# Substitutions in a minibinder against a DUF5611 domain-containing protein

The target is a DUF5611 domain-containing protein from Euryarchaeota.

Target sequence: MQEYKLKRGFKPETDRIHECLKEAFPSEIKEEDGKFVTSYGVLSKITVWIEGKKLAVDTESDTSMTDDELILDSNKRFRDFLYAATGYTAKERLKQAKKEVSK

Starting binder sequence: MKKEILKLIKKNDPEGVQKLLKNVKDKDIDEIANILEKNASIDIMKYLAQKFKYFVRKPVSKEDQQVKKVARVLVLKALDKAPELLEDDD

Modelled complex:
Amino acid sequence: MQEYKLKRGFKPETDRIHECLKEAFPSEIKEEDGKFVTSYGVLSKITVWIEGKKLAVDTESDTSMTDDELILDSNKRFRDFLYAATGYTAKERLKQAKKEVSK
Amino acid sequence: MKKEILKLIKKNDPEGVQKLLKNVKDKDIDEIANILEKNASIDIMKYLAQKFKYFVRKPVSKEDQQVKKVARVLVLKALDKAPELLEDDD
């Protein structure tokens, strides 16, 4: 499970996160216990919700997968979701992660 | 090999890790990927994830296939906590 900061102007609202998820993944989205649940490619389960003022994301992956193009596509769609939902690029999020480790 | 990979992780030496992975046996892939996922720096994990992406797009030598196999499992293990590892640097 990971929690992501939301850039200024990207509100922690469930309807907005739901729309971001619909745009990134072609799969049906179920709502379970206040969380949105879907799946795509090698991501056997994607669960997203709002935790306070942050985006919470939990994923499960099939680590036995050998369809390399599907692995890359699944990852790209997930990164696209995170960009749409958080407003931060992958570069910005990686820089944030490196900054946290060096503290 | 386990001991040597941990040594290279402490040195933050991704090229050295890649060289060792060229000799990994199929039966050890999951164990080595687990060691890397638990212990490798973001720099080493990014390096190996980018090698996986490169090897998907290019014909791969027998030795580089072993690197790719470990990197694949590492990428799959890291998808939920570090999806950014597969992003292009530019």

All structures and effects on binding described here are computational predictions, not measurements.

## 1. Glu87 to Gln

Changing the binder's Glu87 to Gln leaves computed binding about level with the starting design, the initial template (the best design so far, on which each mutant is built). Glu87, in the C-terminal loop, forms a salt bridge with target Arg79 and rests against Ala90. Gln keeps the Ala90 contact and hydrogen bonds to Arg79, which suggests that a negative charge is dispensable here. The template keeps Glu.

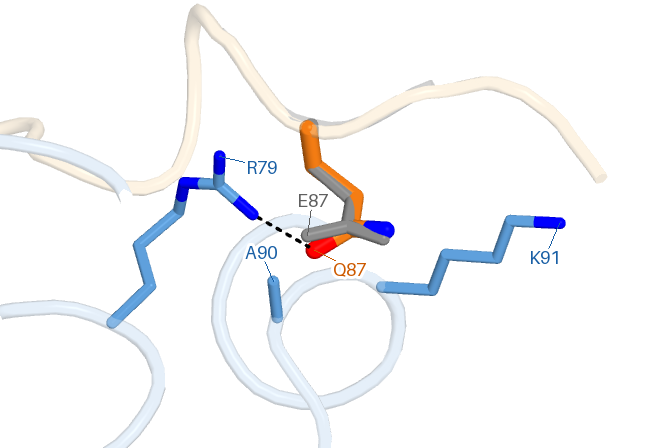
Binder Glu87 to Gln, with the old side chain in gray, the new one in orange, and target Arg79, Ala90 and Lys91 in blue. Throughout, dashed lines are the polar contacts of just the one model drawn; the description keeps to bonds found in a majority of the models.

## 2. Asp80 to Gly

The Asp80 to Gly mutant ranks about the same as the template and is not retained. In binder helix 5, Asp80 lies against target Thr59, whereas Gly only grazes that residue and nearby Gln2, Tyr4 and Phe78. The side chain appears to contribute little in this background.

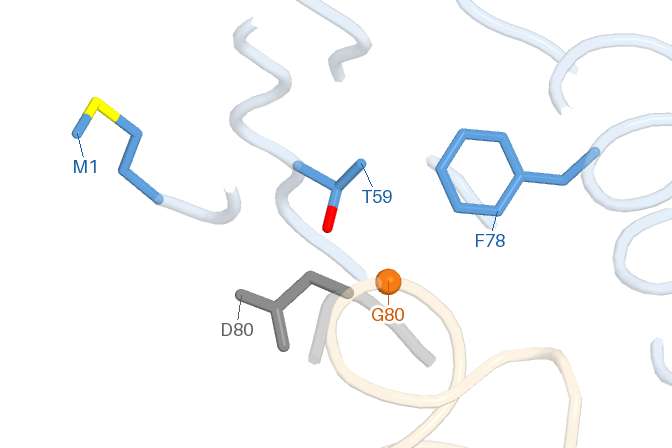
Binder Asp80 to Gly, near target Met1, Thr59 and Phe78.

## 3. Leu79 to Phe

Predicted binding is essentially unchanged by Leu79 to Phe, so Leu stays. This helix 5 residue contacts target Leu43 and Asn75, and the ring extends its reach to Val42, Ser74 and Phe78. Other binder residues meanwhile lose contact with target Met65 and Leu94, so gains and losses may cancel.

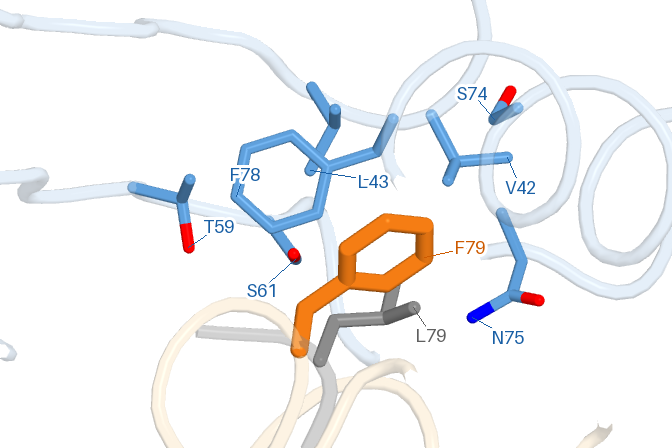
Binder Leu79 to Phe, among target residues including Val42, Leu43, Ser74, Asn75 and Phe78.

## 4. Lys46 to Met and Val56 to Glu

Together, Lys46 to Met and Val56 to Glu are predicted to weaken binding, and both helix 4 substitutions are dropped. Met46 touches target Leu94 as Lys did. Glu56 keeps the valine's contacts with target Asp68 and Leu72 but brings a carboxylate close to Glu69. Repulsion at this acidic patch is a plausible cause, although neither substitution is tested alone.

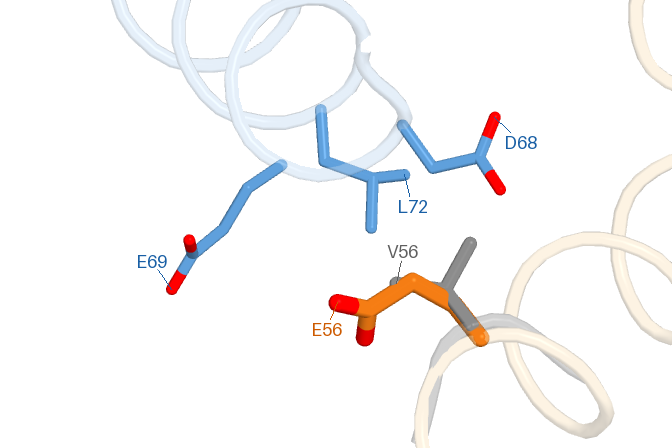
Binder Val56 to Glu, facing target Asp68, Glu69 and Leu72.

## 5. Leu76 to Tyr

With Leu76 to Tyr, computed binding goes down, and the template is unchanged. From helix 5, Leu76 sits among target Val42, Thr63, Met65 and Ile71. Tyr reaches Ser61 and Asp62 and hydrogen bonds to the target backbone at Asp62 and Met65, but gives up the packing against Met65. The new bonds may not repay the cost of fitting a larger, more polar side chain into this mostly nonpolar site.

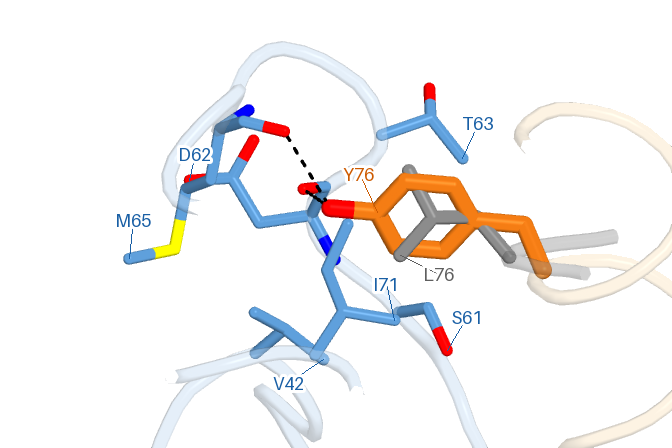
Binder Leu76 to Tyr, with target Val42, Ser61, Asp62, Thr63, Met65 and Ile71.

## 6. Lys46 to Gln and Arg57 to Met

Pairing Lys46 to Gln with Arg57 to Met makes no appreciable difference to the ranking, and neither is kept. Lys46 leans on target Leu94, while Gln merely brushes Leu94 and Lys98. Further along helix 4, Arg57 has a marginal contact with target Leu72, and Met has no persistent partner. Neither original side chain seems essential.

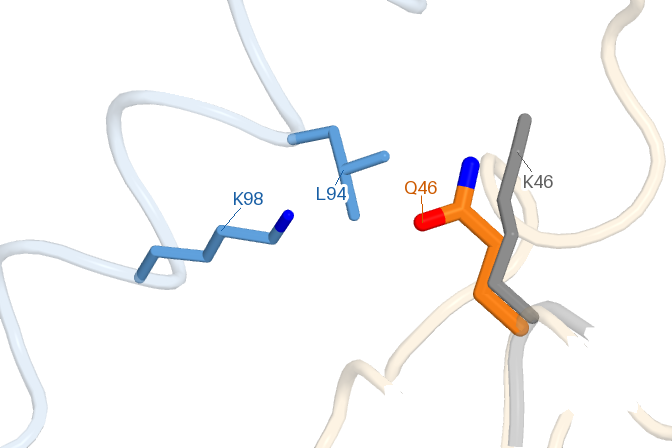
Binder Lys46 to Gln, beside target Leu94 and Lys98.

## 7. Arg72 to Ala

Computed binding holds steady on shortening Arg72 to Ala, and the template retains Arg. The substitution removes a salt bridge from helix 5 to target Asp68, along with close packing against Thr66 and Ile71. Binder Asp80 gains hydrogen bonds to target Met1 and Thr59, which may compensate. Salt bridges also often yield little net benefit, since both charges must shed water to pair.

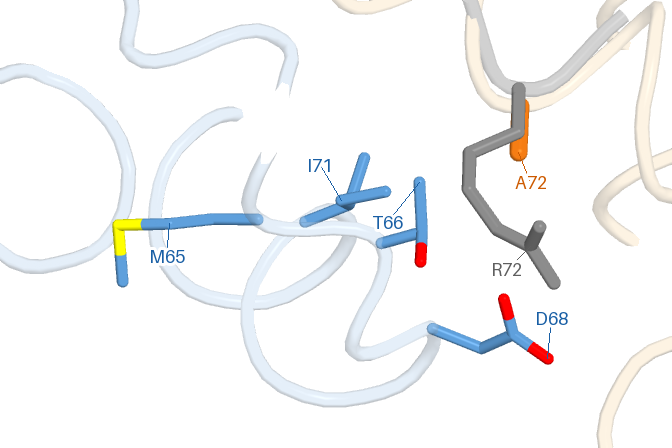
Binder Arg72 to Ala, opposite target Met65, Thr66, Asp68 and Ile71.

## 8. Leu76 to Met and Glu84 to Asn

The mutant combining Leu76 to Met and Glu84 to Asn ranks worse and is set aside. Met76 retains the leucine's partners and adds a backbone hydrogen bond to target Ser61. In the binder's loop, Asn84 stays against target Ala90 and Leu94, but the salt bridge to Arg93 becomes a hydrogen bond. The lost charge could explain the decline, though a cost from Met76 cannot be excluded.

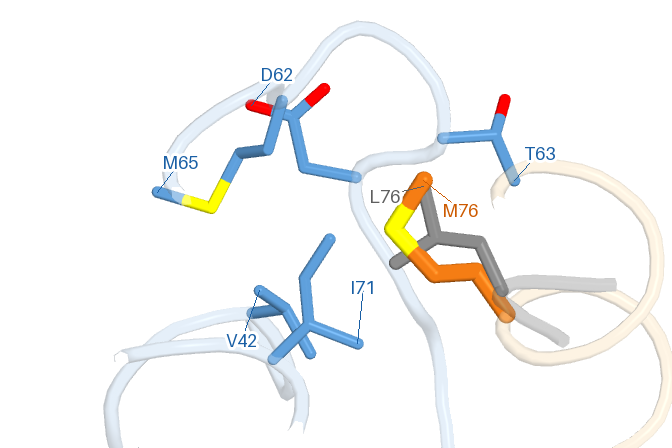
Binder Leu76 to Met, with target Val42, Asp62, Thr63, Met65 and Ile71.

## 9. Glu84 to Asp

Glu84 to Asp is predicted to strengthen binding, and this mutant becomes the template. Like Glu, Asp contacts target Ala90, Arg93 and Leu94 and forms the salt bridge with Arg93. Nearby, binder Asp80 gains hydrogen bonds to target Thr59 and the backbone of Met1. Being a methylene shorter, Asp84 may hold the same charge pair with less loss of side-chain freedom, or let the neighbouring segment settle more favorably.

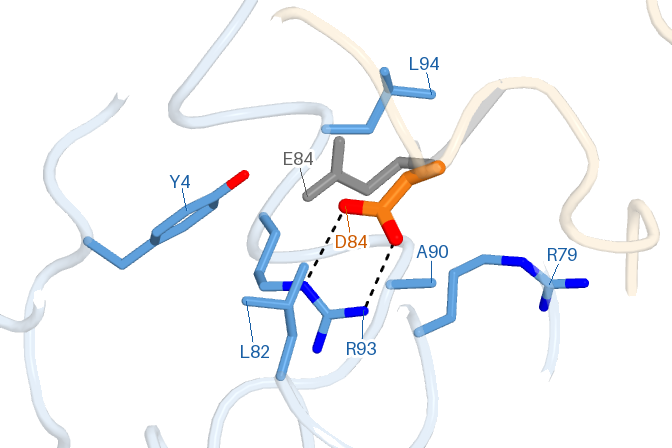
Binder Glu84 to Asp, among target residues including Ala90, Arg93 and Leu94.

## 10. Glu87 to Pro

On the new template, Glu87 to Pro lowers computed binding and is discarded. The salt bridge with target Arg79 and the contact with Ala90 disappear, leaving Pro only just within reach of Arg79. Because uncharged Gln is tolerated here, charge loss alone is an unlikely explanation. Proline restricts the backbone and lacks an amide hydrogen, which may disfavor the loop's bound shape.

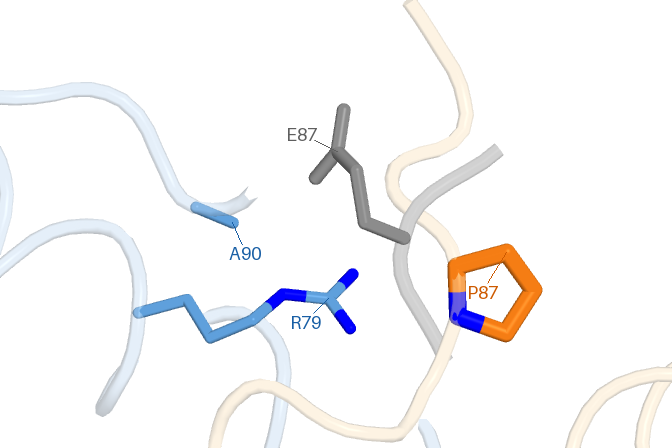
Binder Glu87 to Pro, next to target Arg79 and Ala90.

## 11. Arg72 to His and Pro83 to Met

Arg72 to His with Pro83 to Met ranks far worse, and the template stands. The mutant cannot be placed reliably on the target, so its contacts are unknown. In the template, Arg72 pairs with target Asp68, while Pro83 nestles against target Phe78 and Leu82 and hydrogen bonds through its backbone to Asn75. Tolerance of Ala at position 72 casts suspicion on the loss of the rigid loop proline, but His could carry a penalty of its own.

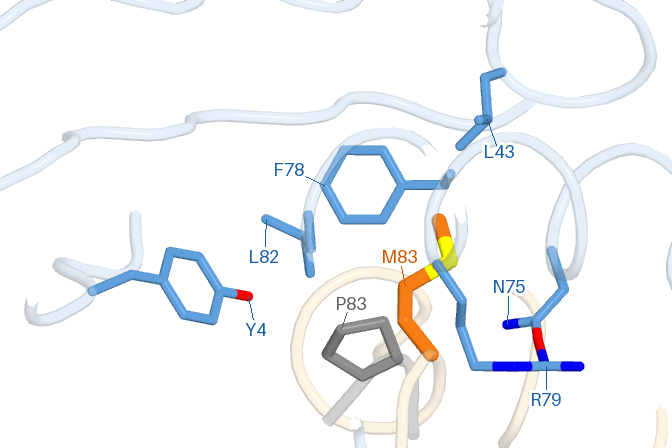
Binder Pro83 to Met, with target residues including Asn75, Phe78 and Leu82.

## 12. Asp90 to Thr

The ranking scarcely moves with Asp90 to Thr, which is not adopted. The binder's last residue loses its salt bridge with target Lys91, and Thr finds no lasting contact. Chain ends are often mobile, which may be why this ion pair counts for little.

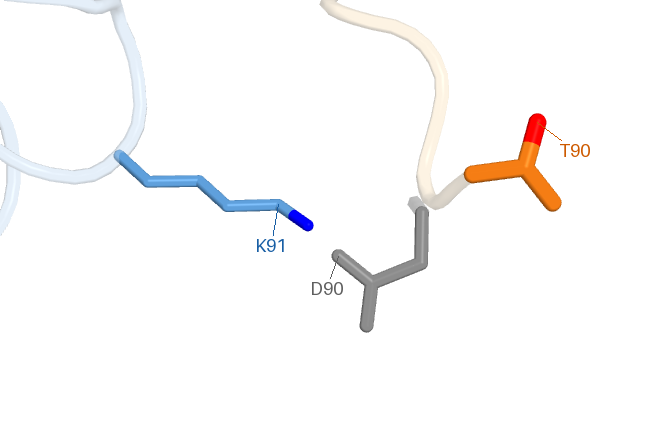
Binder Asp90 to Thr, near target Lys91.

## 13. Leu79 to Met

Computed binding goes up sharply with Leu79 to Met, which joins Asp84 in the template. Leu touches target Leu43 and Asn75, whereas Met keeps only Asn75. Elsewhere, binder Lys53 gains contact with target Leu72, and binder Asp90 loses its salt bridge. These contacts do not readily explain so large a gain. The flexible, unbranched Met may let helix 5 seat more comfortably than either branched Leu or bulky Phe allows.

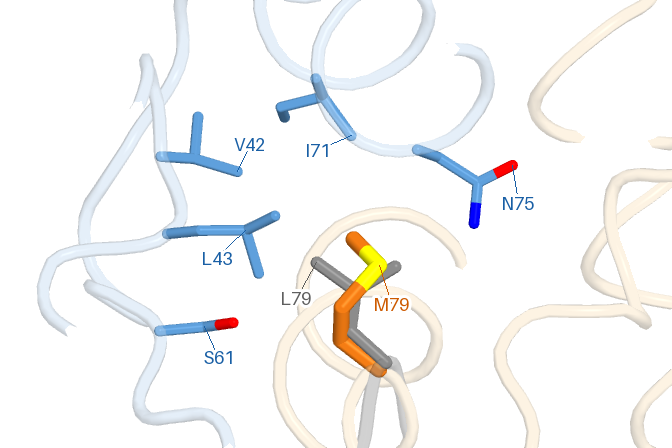
Binder Leu79 to Met, with target Val42, Leu43, Ser61, Ile71 and Asn75.

## 14. Lys53 to Trp

Lys53 to Trp is predicted to weaken binding greatly and is rejected. Both side chains reach from helix 4 to target Leu72, but with Trp present, binder Phe52 and Leu86 lose their own contacts with that leucine. The bulky indole appears to crowd a site that the helix and the C-terminal loop otherwise share.

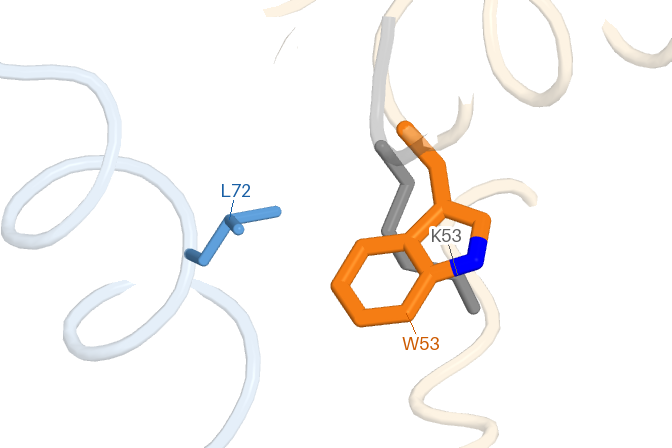
Binder Lys53 to Trp, beside target Leu72.

## 15. Lys46 to Tyr and Leu86 to Trp

Introducing Lys46 to Tyr and Leu86 to Trp sends computed binding steeply down, so neither is carried forward. Their target partners are unchanged: Leu94 for position 46, and Leu72 and Asn75 for loop position 86. However, binder Asp80 loses a hydrogen bond to target Thr59, and binder Asp84 loses contact with Leu94. The larger rings may displace the surrounding interface, although their separate effects are unresolved.

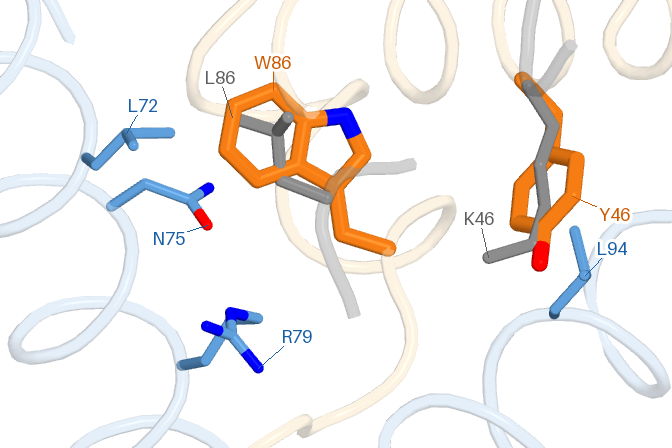
Binder Leu86 to Trp and Lys46 to Tyr, with target Leu72, Asn75, Arg79 and Leu94.

## 16. Asn39 to Lys

The Asn39 to Lys mutant ranks alongside the template, which keeps Asn. Neither side chain at this helix 3 position makes sustained contact with the target, consistent with the added charge having little effect.

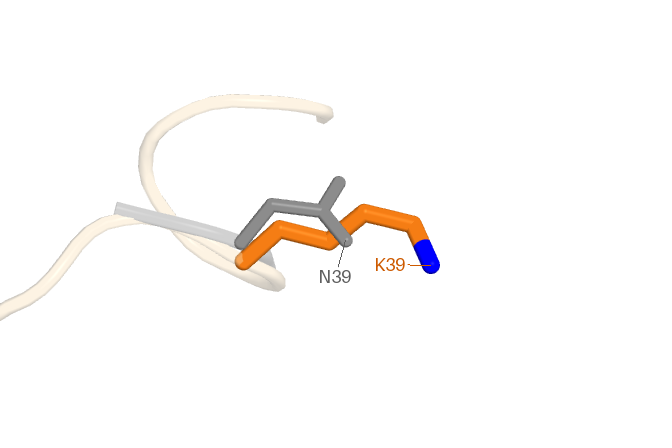
Binder Asn39 to Lys, with no target residue close enough to be drawn.

## 17. Ala82 to Tyr and Glu87 to Ala

With Ala82 to Tyr and Glu87 to Ala, the design ranks better, and both loop substitutions enter the template. Ala82 has no stable partner, whereas Tyr reaches target Ala97. Glu87, which at this stage contacts target Ala90 without its earlier salt bridge, gives way to an Ala that lies against target Arg79. The gain may reflect new nonpolar contact, removal of a carboxylate with no target charge to pair with, or both, as neither substitution is isolated.

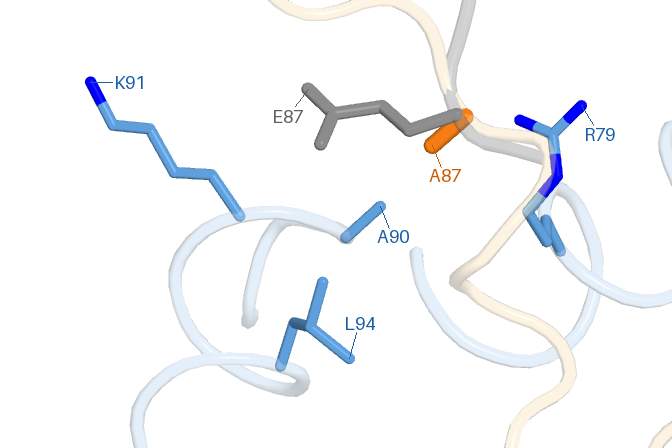
Binder Glu87 to Ala, near target Arg79, Ala90, Lys91 and Leu94.

## 18. Lys77 to Thr

Lys77 to Thr has little effect on predicted binding and is not taken up. Both side chains only skim target Thr63, suggesting that this helix 5 position is peripheral. A new contact between binder Val56 and target Glu69 brings no evident benefit.

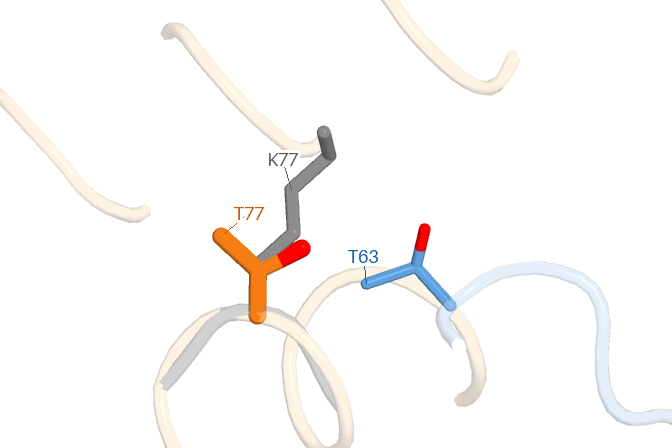
Binder Lys77 to Thr, beside target Thr63.

## 19. Phe52 to Tyr

After the change of Phe52 to Tyr, computed binding is much as before, and Phe remains. Either ring on helix 4 lies against target Asp68, Ile71 and Leu72, and the Tyr hydroxyl adds a hydrogen bond to Asp68. That bond may simply replace one that each group would otherwise make with water.

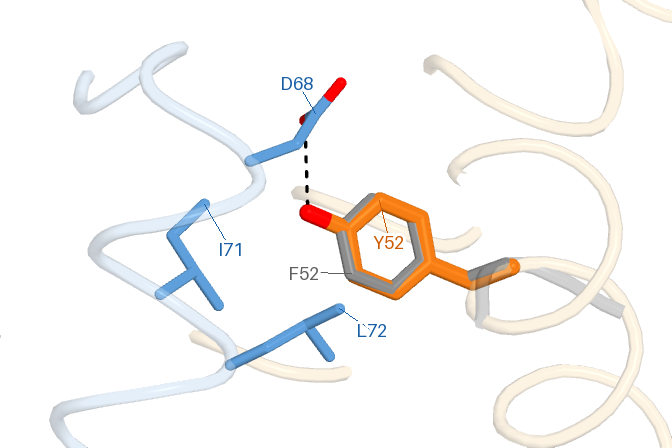
Binder Phe52 to Tyr, against target Asp68, Ile71 and Leu72.

## The best design and what the predictions favor

The best design is mutant 17, which ranks far better than the start. It carries Leu79 to Met, Ala82 to Tyr, Glu84 to Asp and Glu87 to Ala, and its interface is predicted with confidence.

Final binder sequence: MKKEILKLIKKNDPEGVQKLLKNVKDKDIDEIANILEKNASIDIMKYLAQKFKYFVRKPVSKEDQQVKKVARVLVLKAMDKYPDLLADDD

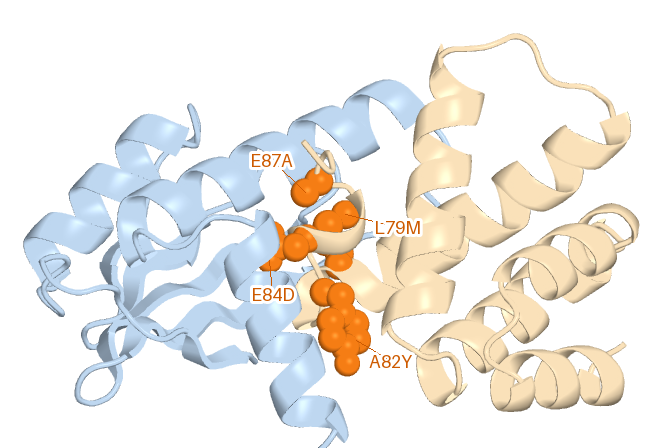
The final complex, with the target in pale blue, the binder in pale orange, and side chains that differ from the start as orange spheres.

The modelled interface rests on binder helices 4 and 5 and the C-terminal loop. In helix 5, the predictions favor flexible Met at position 79, against target Asn75, and Leu at 76, among target Val42, Met65 and Ile71. In helix 4, they accept Phe or Tyr at 52 and prefer slender Lys to Trp at 53, where both positions meet target Leu72.

In the loop, they favor a short acidic side chain at 84 to pair with target Arg93. On evidence from paired substitutions, they also favor Tyr82 together with Ala87, and support keeping Pro83 against target Phe78 and Leu82 and the binder's Leu86 against target Leu72.

The predictions argue against Trp at binder position 53, Tyr at 76 and Pro at 87. Less certainly, they disfavor an acid at 56 near target Glu69, loss of the charge at 84, and large aromatics at 46 and 86 together. Added hydrogen bonds or bulk do not reliably improve the ranking, and the predictions generally favor side chains that fit without disturbing their neighbours' packing.